# A nanobody interface on an aminoglycoside adenylyltransferase

A binder for this site must reconcile two kinds of chemistry. A run of acidic residues, which calls for hydrogen-bond donors and positive charge, lies near a surface of leucine, isoleucine and valine side chains, which calls for close nonpolar packing. The target is an aminoglycoside adenylyltransferase from Bacillales, and the binder is a nanobody. Every structure and every judgment of binding here comes from computation, and none has been measured.

Target sequence: MLIQDEVLYLRPVTPRDAEAIHASVTEPEIRYLTGTHSLFTVEQVRQHIVTCEDDDSRIDFAVCLREDDTMIGEGGIVEIDVANQLAYFRIAMLGMKNTGKGYGTRAVLLAVRYVFDVLKLNRLQLEVYSHNPHAKRSYEKVGFQVEGILREKLLWDGVYSDEIVMSILRKDYEKKGTAQ

Starting nanobody: QVQLVESGGGLVQAGGSLRLSCAASGRTSNNPANGWFRQAPGKEREIVGAINWAIAREYYADSVRGRVTISRDYAQNTVYLQMNSLKPEDTAVYYCAASDRLLKKNIGVLEVYDYWGQGTQVTVSS

Folding the sequences together gives this model.
């Protein structure tokens, strides 16, 4: 248990999660939204999880429903830099079936609370592609702000998208307070 | 650079309690992992307990399990070791340790800690 609210909790990812994560990252829409060109086997996913368990610069988590422990998402606080009090963030719902239900925004808020209240960092950064405006709106609702745009950073099926750099600072988090 | 200073040591009778403090200075953030170690005369330094605050993982040596608790006051940047039911074999110099790394594994291993205090003496009389 890393952190929870009344609906969701975050827990460390384990190798037993590999099948669920693999099923999600093979869905074409998930791949498109996250800009994932690489194809992975279940064993490659499992080995990545094992490698990440040994990596002291990151914390990888599963997003779970408190009601029945169903895993509905996964993410990571990565490239944790304690000296500069910053980290990078990624998150994805497991499959399109878990999107559009408000869980994503709630999970992002939980991760932000973990970063500022537990890890005591100052800055959290993420990148989101311009073809994923729903995710960008979710980040904005939590308090992330655009810092820059990397033009035409992704090519997908002959169409270019920008990579949008967003961040949230401790002072922004403290000013807004925690919505849940 | 982190500087650690232990305090709260002293003489206590067997069965008594004592709380050690570890004040950190020289930085603006809390360490993600802290450990307490001890060294009796003629013995090697050994783990007492350690905690990883980020993932809420605790480790306590079998010799002290159930008798000690590690806690933190974030506002004062101070880590505590509460020791209860003290025994003469708990007599040692106690050291606090900290790391800037998460130490998701191996939090009871002496070699992974980069910052150490100078120690505080605990003497438990029979």
């Amino acid at each position: 248990m890393l952190i929870q609210d009344e609906v969701l909790y975050l827990r460390p990812v384990t190798p037993r999660d590999a099948e669920a994560i693999h099923a999600s990252v093979t869905e074409p829409e998930i791949r498109y939204l996250t800009g994932t060109h690489s194809l992975f086997t279940v064993e490659q996913v499992r080995q990545h999880i094992v490698t990440c368990e040994d990596d002291d610069s990151r914390i990888d988590f599963a997003v779970c429903l408190r009601e029945d422990d169903t895993m509905i998402g996964e993410g990571g606080i990565v490239e944790i830099d304690v000296a500069n009090q910053l980290a990078y963030f990624r998150i994805a719902m497991l499959g399109m079936k878990n999107t559009g239900k408000g869980y994503g925004t709630r999970a992002v808020l939980l991760a932000v609370r973990y970063v500022f209240d537990v890890l005591k960092l100052n800055r959290l950064q993420l990148e989101v592609y311009s073809h994923n405006p729903h995710a960008k709106r979710s980040y904005e609702k939590v308090g992330f702000q655009v810092e820059g745009i990397l033009r035409e950073k992704l090519l997908w099926d002959g169409v270019y998208s920008d990579e949008i750099v967003m961040s949230i600072l401790r002072k922004d988090y403290e000013k807004k307070g925690t919505a849940q | 650079q982190v500087q650690l200073v232990e305090s709260g040591g002293g003489l206590v009778q067997a069965g008594g309690s004592l709380r050690l403090s570890c004040a950190a200075s020289g930085r603006t953030s809390n360490n993600p992992a802290n450990g307490w170690f001890r060294q009796a005369p003629g013995k090697e330094r050994e783990i007492v307990g350690a905690i990883n605050w980020a993932i809420a993982r605790e480790y306590y040596a079998d010799s002290v399990r159930g008798r000690v608790t590690i806690s933190r006051d974030y506002a004062q940047n101070t880590v505590y070791l509460q020791m209860n039911s003290l025994k003469p074999e708990d007599t040692a110099v106690y050291y606090c340790a900290a790391s800037d790394r998460l130490l998701k594994k191996n939090i009871g291993v002496l070699e992974v800690y980069d910052y150490w205090g100078q120690g505080t003496q605990v003497t438990v009389s029979s």

Residues are numbered sequentially along each chain, without an antibody numbering scheme. In the starting model, CDR1 of the nanobody meets the target's Q85 through T28 and its V82 through P32. In CDR2, A54 and I55 reach the target's Y114 and L2. CDR3 sets L102, K104 and K105 along the target's stretch from C52 to I59.

Each round makes replacements in the best nanobody so far, called the reference, and compares the result with it.

## The loops facing V82, Y114 and K120

Round 1 combines N30R in CDR1 with A54V in CDR2, and the modelled interaction gets weaker. In the reference, N30 only grazes the target's K120, and the backbone of A54 hydrogen-bonds to the target's Y114. The variant cannot be placed reliably on the target, so its contacts are unknown and neither replacement can be singled out. Both are discarded.

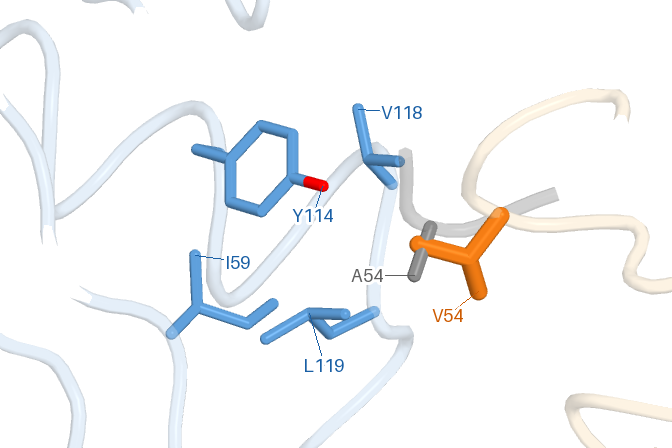
A54V near the target's I59, Y114, V118 and L119, with the old side chain gray, the new one orange and target residues blue, as in all the close-ups. Each close-up shows one of several predicted models, with close polar atoms joined by dashes; the text follows the consensus of the predictions, so the two can differ.

In round 2, S29T/D100N leaves predicted binding about where it was. Neither serine nor threonine at position 29 makes a lasting contact. In CDR3, D100 lies against the target's V82, whereas the uncharged N100 only brushes it. That contact and the negative charge appear to matter little here, and the starting design remains the reference.

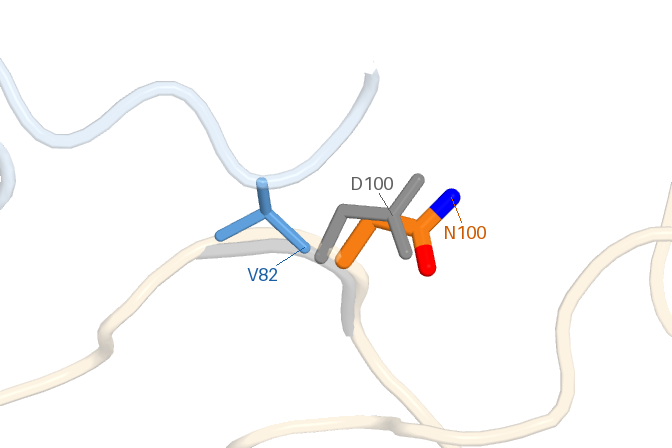
D100N beside the target's V82.

Round 3 tries S29L, which is computed to be favorable. Leucine has no more of a steady target contact than serine did. The differences appear in CDR3, where L102 gains a backbone-to-backbone hydrogen bond with the target's D56 and packs against its R58. The benefit may be indirect, through a shift in how the nanobody sits, although the contacts do not reveal how. L29 enters the reference.

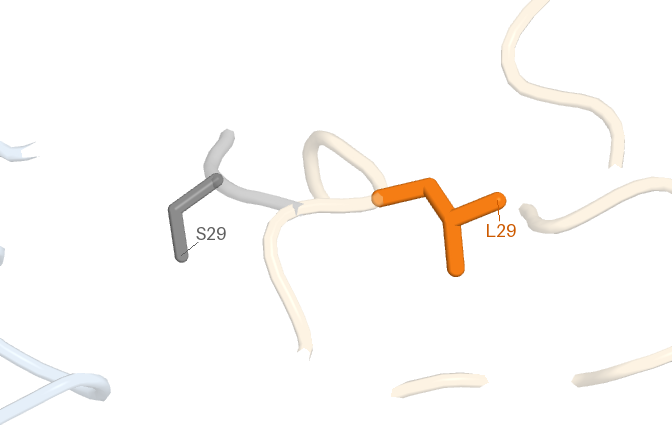
S29L, with the old binder laid onto the new pose and no target residue near enough to be drawn.

With A54M, round 4 yields what is expected to be a much weaker binder. Alanine bonds to the target's Y114 through its backbone, while the methionine variant has no dependable pose. A long side chain may not fit where the main chain comes so close to the target's helix. Alanine stays.

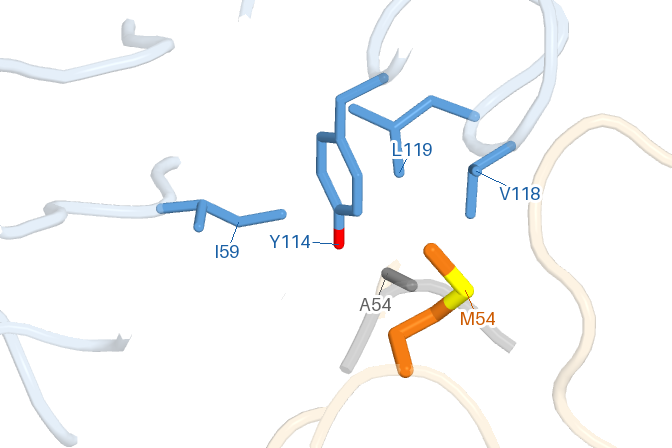
A54M among the target's I59, Y114, V118 and L119.

Round 5 makes N30R alone, and it is expected to hurt. In the current reference, N30 lightly touches the target's V82, Q85, L119 and K120; with arginine, the model settles on no convincing arrangement. Arginine may be too long for this space, and its charge would lie near that of K120. It is rejected, and could by itself account for the result of round 1.

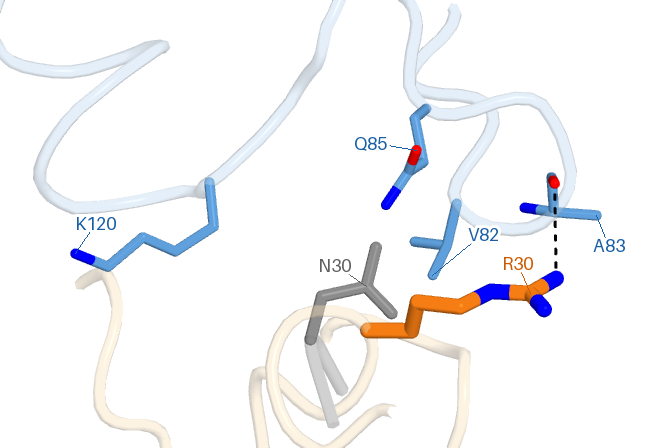
N30R near the target's V82, A83, Q85 and K120.

## The nonpolar surface from I59 to L121

Round 6 introduces P32W, and the modelled interaction gets stronger. Proline rests only on the target's V82. Tryptophan spreads over I80, V82, L119 and L121 and hydrogen-bonds to the backbone of L119. An indole seems well suited to this patch, since it offers a broad nonpolar face together with an NH donor.

The rest of the nanobody adjusts. N30 now bonds to the target's Q85 and L119 backbone, and I55 packs against the target's I59. Meanwhile D100 loosens from V82, and L102 gives up the contacts it gained in round 3. The reference now carries S29L/P32W.

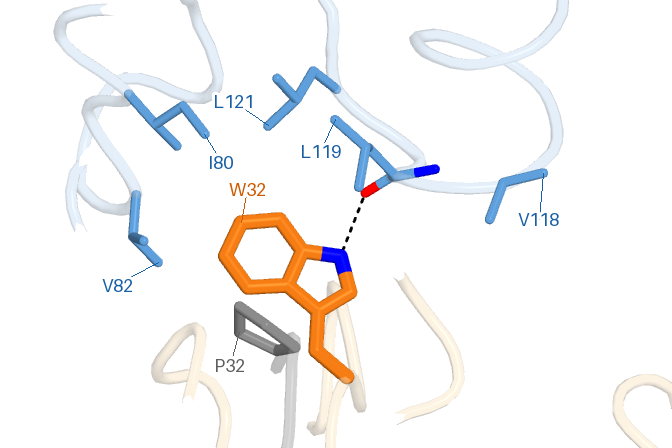
P32W with the target's I80, V82, V118, L119 and L121.

A54V, made alone in round 7, produces no clear change in predicted binding. Valine keeps the backbone hydrogen bond to the target's Y114 and adds packing against V118 and L119. A compact branched side chain evidently fits in this background, but the added contact brings no computed advantage, and the reference keeps alanine.

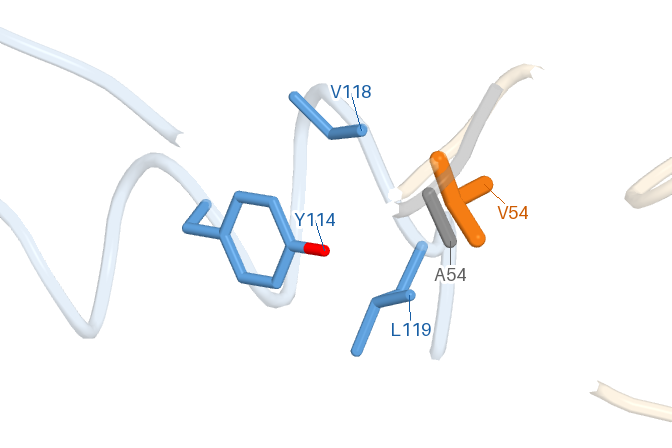
A54V beside the target's Y114, V118 and L119.

In round 8, L102W is computed to be strongly unfavorable. Leucine packs against the target's D56 and I59, whereas the tryptophan variant lacks a trustworthy pose. The rigid ring may be too bulky for this spot and could displace the neighboring CDR3 lysines. Leucine is retained.

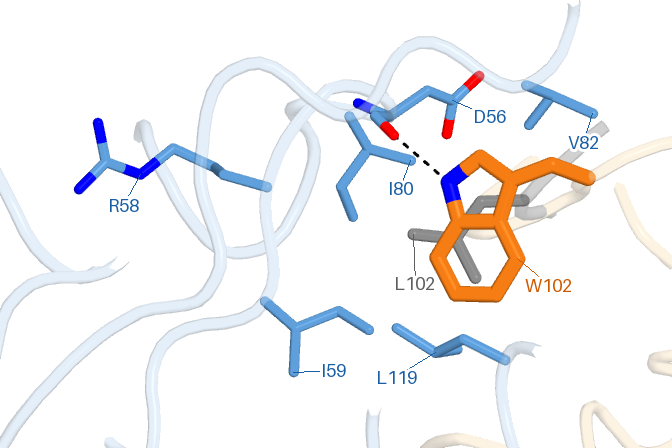
L102W near the target's D56, R58, I59, I80, V82 and L119.

## CDR3 beside V82 and the acidic stretch

Round 9 pairs D100Q with E111G and gives a weaker predicted binder. Glutamine, like aspartate, only skims the target's V82, and position 111 has no persistent contact as either glutamate or glycine. In CDR1, N30 loses its hydrogen bond to the target's Q85 and leans on K120 instead. That loss may contribute, but it cannot be assigned to either replacement, and the pair is dropped.

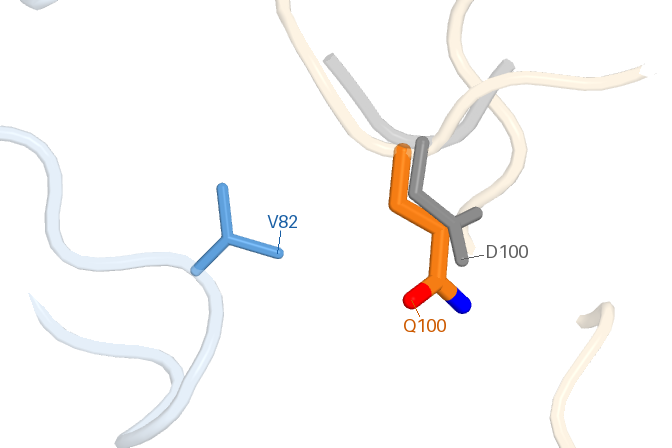
D100Q and the target's V82.

Round 10 isolates D100Q, which is also expected to hurt. The faint contact with the target's V82 is the same before and after, so the contacts leave the result unexplained. E111G is not needed for a predicted loss in this background, and the reference is unchanged.

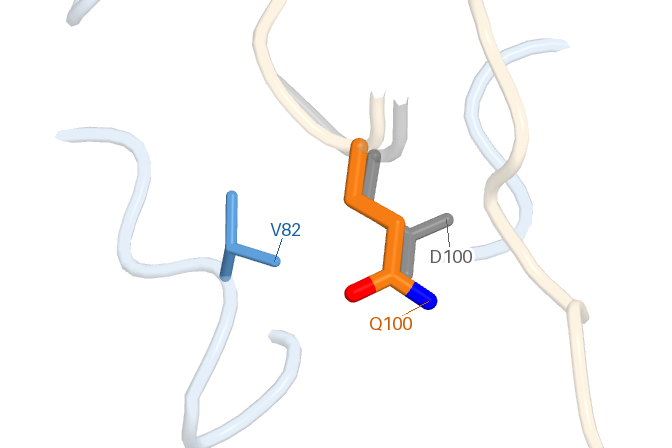
D100Q, made alone, next to the target's V82.

Under K105H, in round 11, the modelled interaction weakens. Lysine packs against the target's E53 and D54 and forms a salt bridge with D54. Histidine hydrogen-bonds to D54 and the E53 backbone, and the nanobody's K104 gains a bond to that backbone too. Histidine is shorter and mostly neutral, so the likely lesson is that hydrogen bonds do not make up for a full positive charge on this acidic surface. K105 stays.

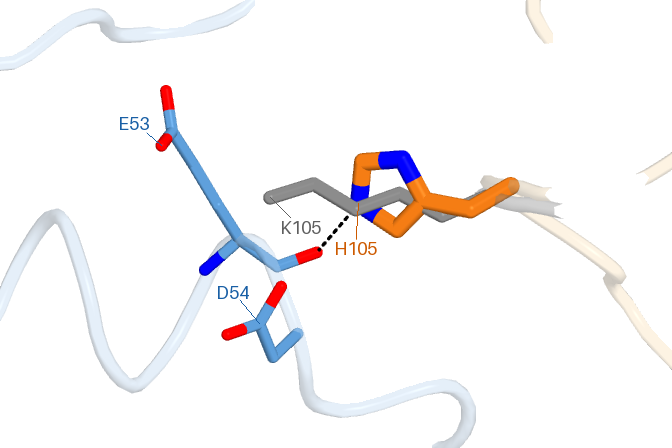
K105H facing the target's E53 and D54.

## CDR1 at K120 and CDR2 between L2 and L119

Round 12 makes L29S/D100Q, and the pair is expected to help. The restored serine packs against the target's K120, where leucine had no steady contact, while Q100 still only grazes V82. N30 gains packing on the target's V82, and I55 loses its contact with the target's I59.

This variant differs from that of round 10 only at position 29, so serine is predicted to suit the W32/Q100 background better than leucine, perhaps by letting CDR1 settle closer. Whether glutamine adds anything is unresolved. The contrast with round 3 shows that a position's preference can change with the residues around it. The new reference is the starting design with P32W/D100Q.

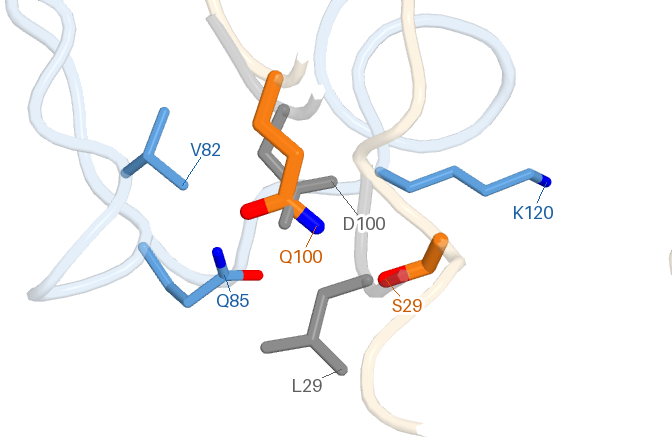
L29S/D100Q with the target's V82, Q85 and K120.

N30L, the replacement in round 13, is computed to be unfavorable. Asparagine packs on the target's V82 and hydrogen-bonds to Q85 and the L119 backbone. Leucine, similar in size but without the amide, loses all of these and rests on K120. Together with the arginine result, this suggests that the position needs a side chain both small and polar. N30 is kept.

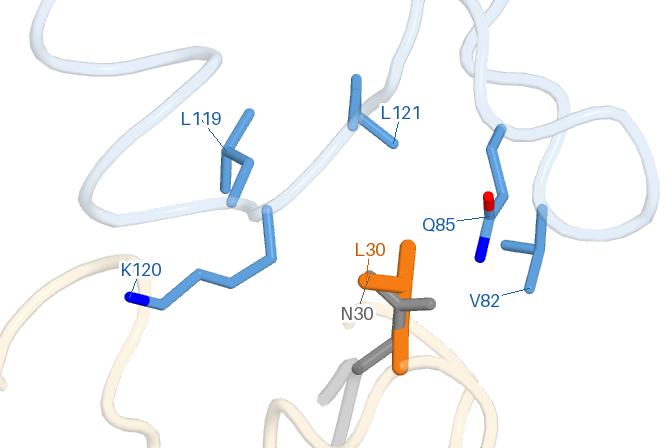
N30L among the target's V82, Q85, L119, K120 and L121.

Round 14 combines S29R with A54V, and the result is expected to be a stronger binder. Arginine packs on the target's K120, as serine did, and comes close to the target's R170, a pairing of like charges that would ordinarily be a cost. Valine again preserves the bond to Y114 and adds packing on V118 and L119. Valine alone was neutral in an earlier background and arginine is never tested alone, so neither can be given the credit. Both pass into the reference.

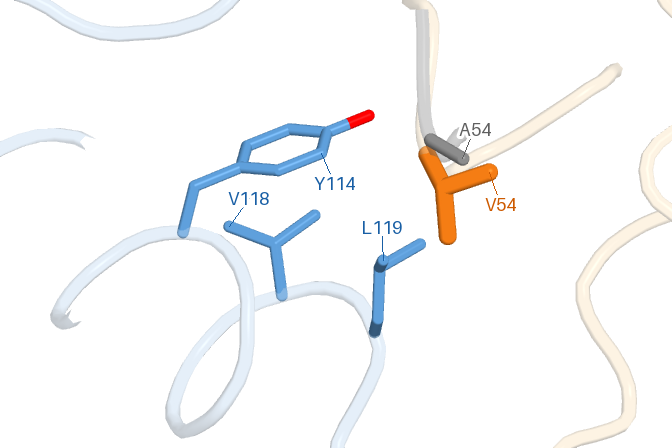
A54V with the target's Y114, V118 and L119.

In round 15, I55Y makes the modelled interaction much weaker. Tyrosine packs on the target's L2, just as isoleucine does, but contacts change elsewhere. The nanobody's V54 loses the target's V118 and K105 loses its salt bridge to E53, while K104 gains packing on the target's D55. The larger ring may nudge the whole nanobody out of position, and isoleucine is retained.

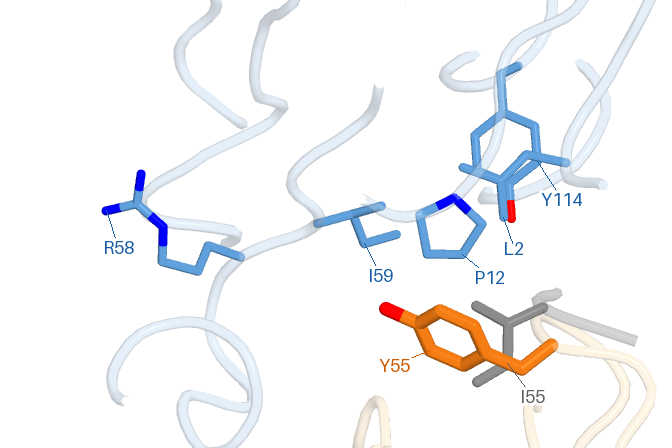
I55Y near the target's L2, P12, R58, I59 and Y114.

## The assembled interface

The best design overall is that of round 14, which carries S29R/P32W/A54V/D100Q. It is predicted to bind far more strongly than the starting nanobody, although confidence in its modelled interface is only moderate.

Final nanobody: QVQLVESGGGLVQAGGSLRLSCAASGRTRNNWANGWFRQAPGKEREIVGAINWVIAREYYADSVRGRVTISRDYAQNTVYLQMNSLKPEDTAVYYCAASQRLLKKNIGVLEVYDYWGQGTQVTVSS

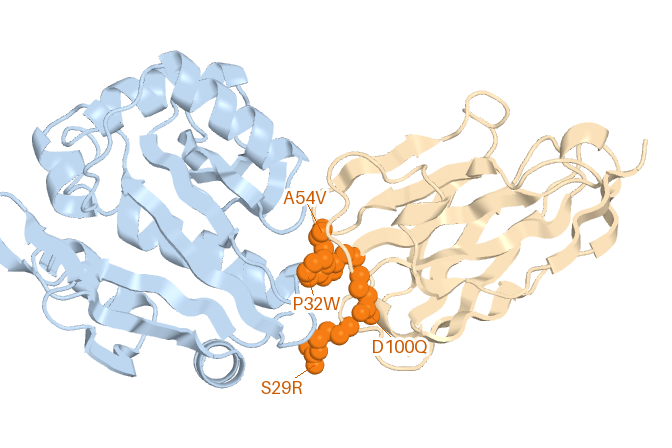
The whole final complex, with the target pale blue, the binder pale orange and the side chains that differ from the start as orange spheres.

## What the target asks of a binder

On the nonpolar patch formed by the target's I80, V82, L119 and L121, the predictions favor tryptophan at binder position 32, with its broad face and its bond to the L119 backbone. Next to it, they favor asparagine at position 30, which bonds to the target's Q85 and L119, over arginine or leucine.

On the acidic stretch they favor lysine over histidine at binder position 105, where it forms salt bridges with the target's E53 and D54. The binder's K104 hydrogen-bonds to the target backbone at C52, D55 and R58 and appears central, though it is never replaced.

Elsewhere the predictions favor modest aliphatic side chains on the binder: alanine or valine at 54 beside the target's Y114, isoleucine at 55 against L2, and leucine at 102 against D56 and I59. Methionine at 54, tyrosine at 55 and tryptophan at 102 each bring a large predicted loss and are best avoided. Positions 29 and 100 follow no simple rule, and replacements there are best judged in the background where they will be used.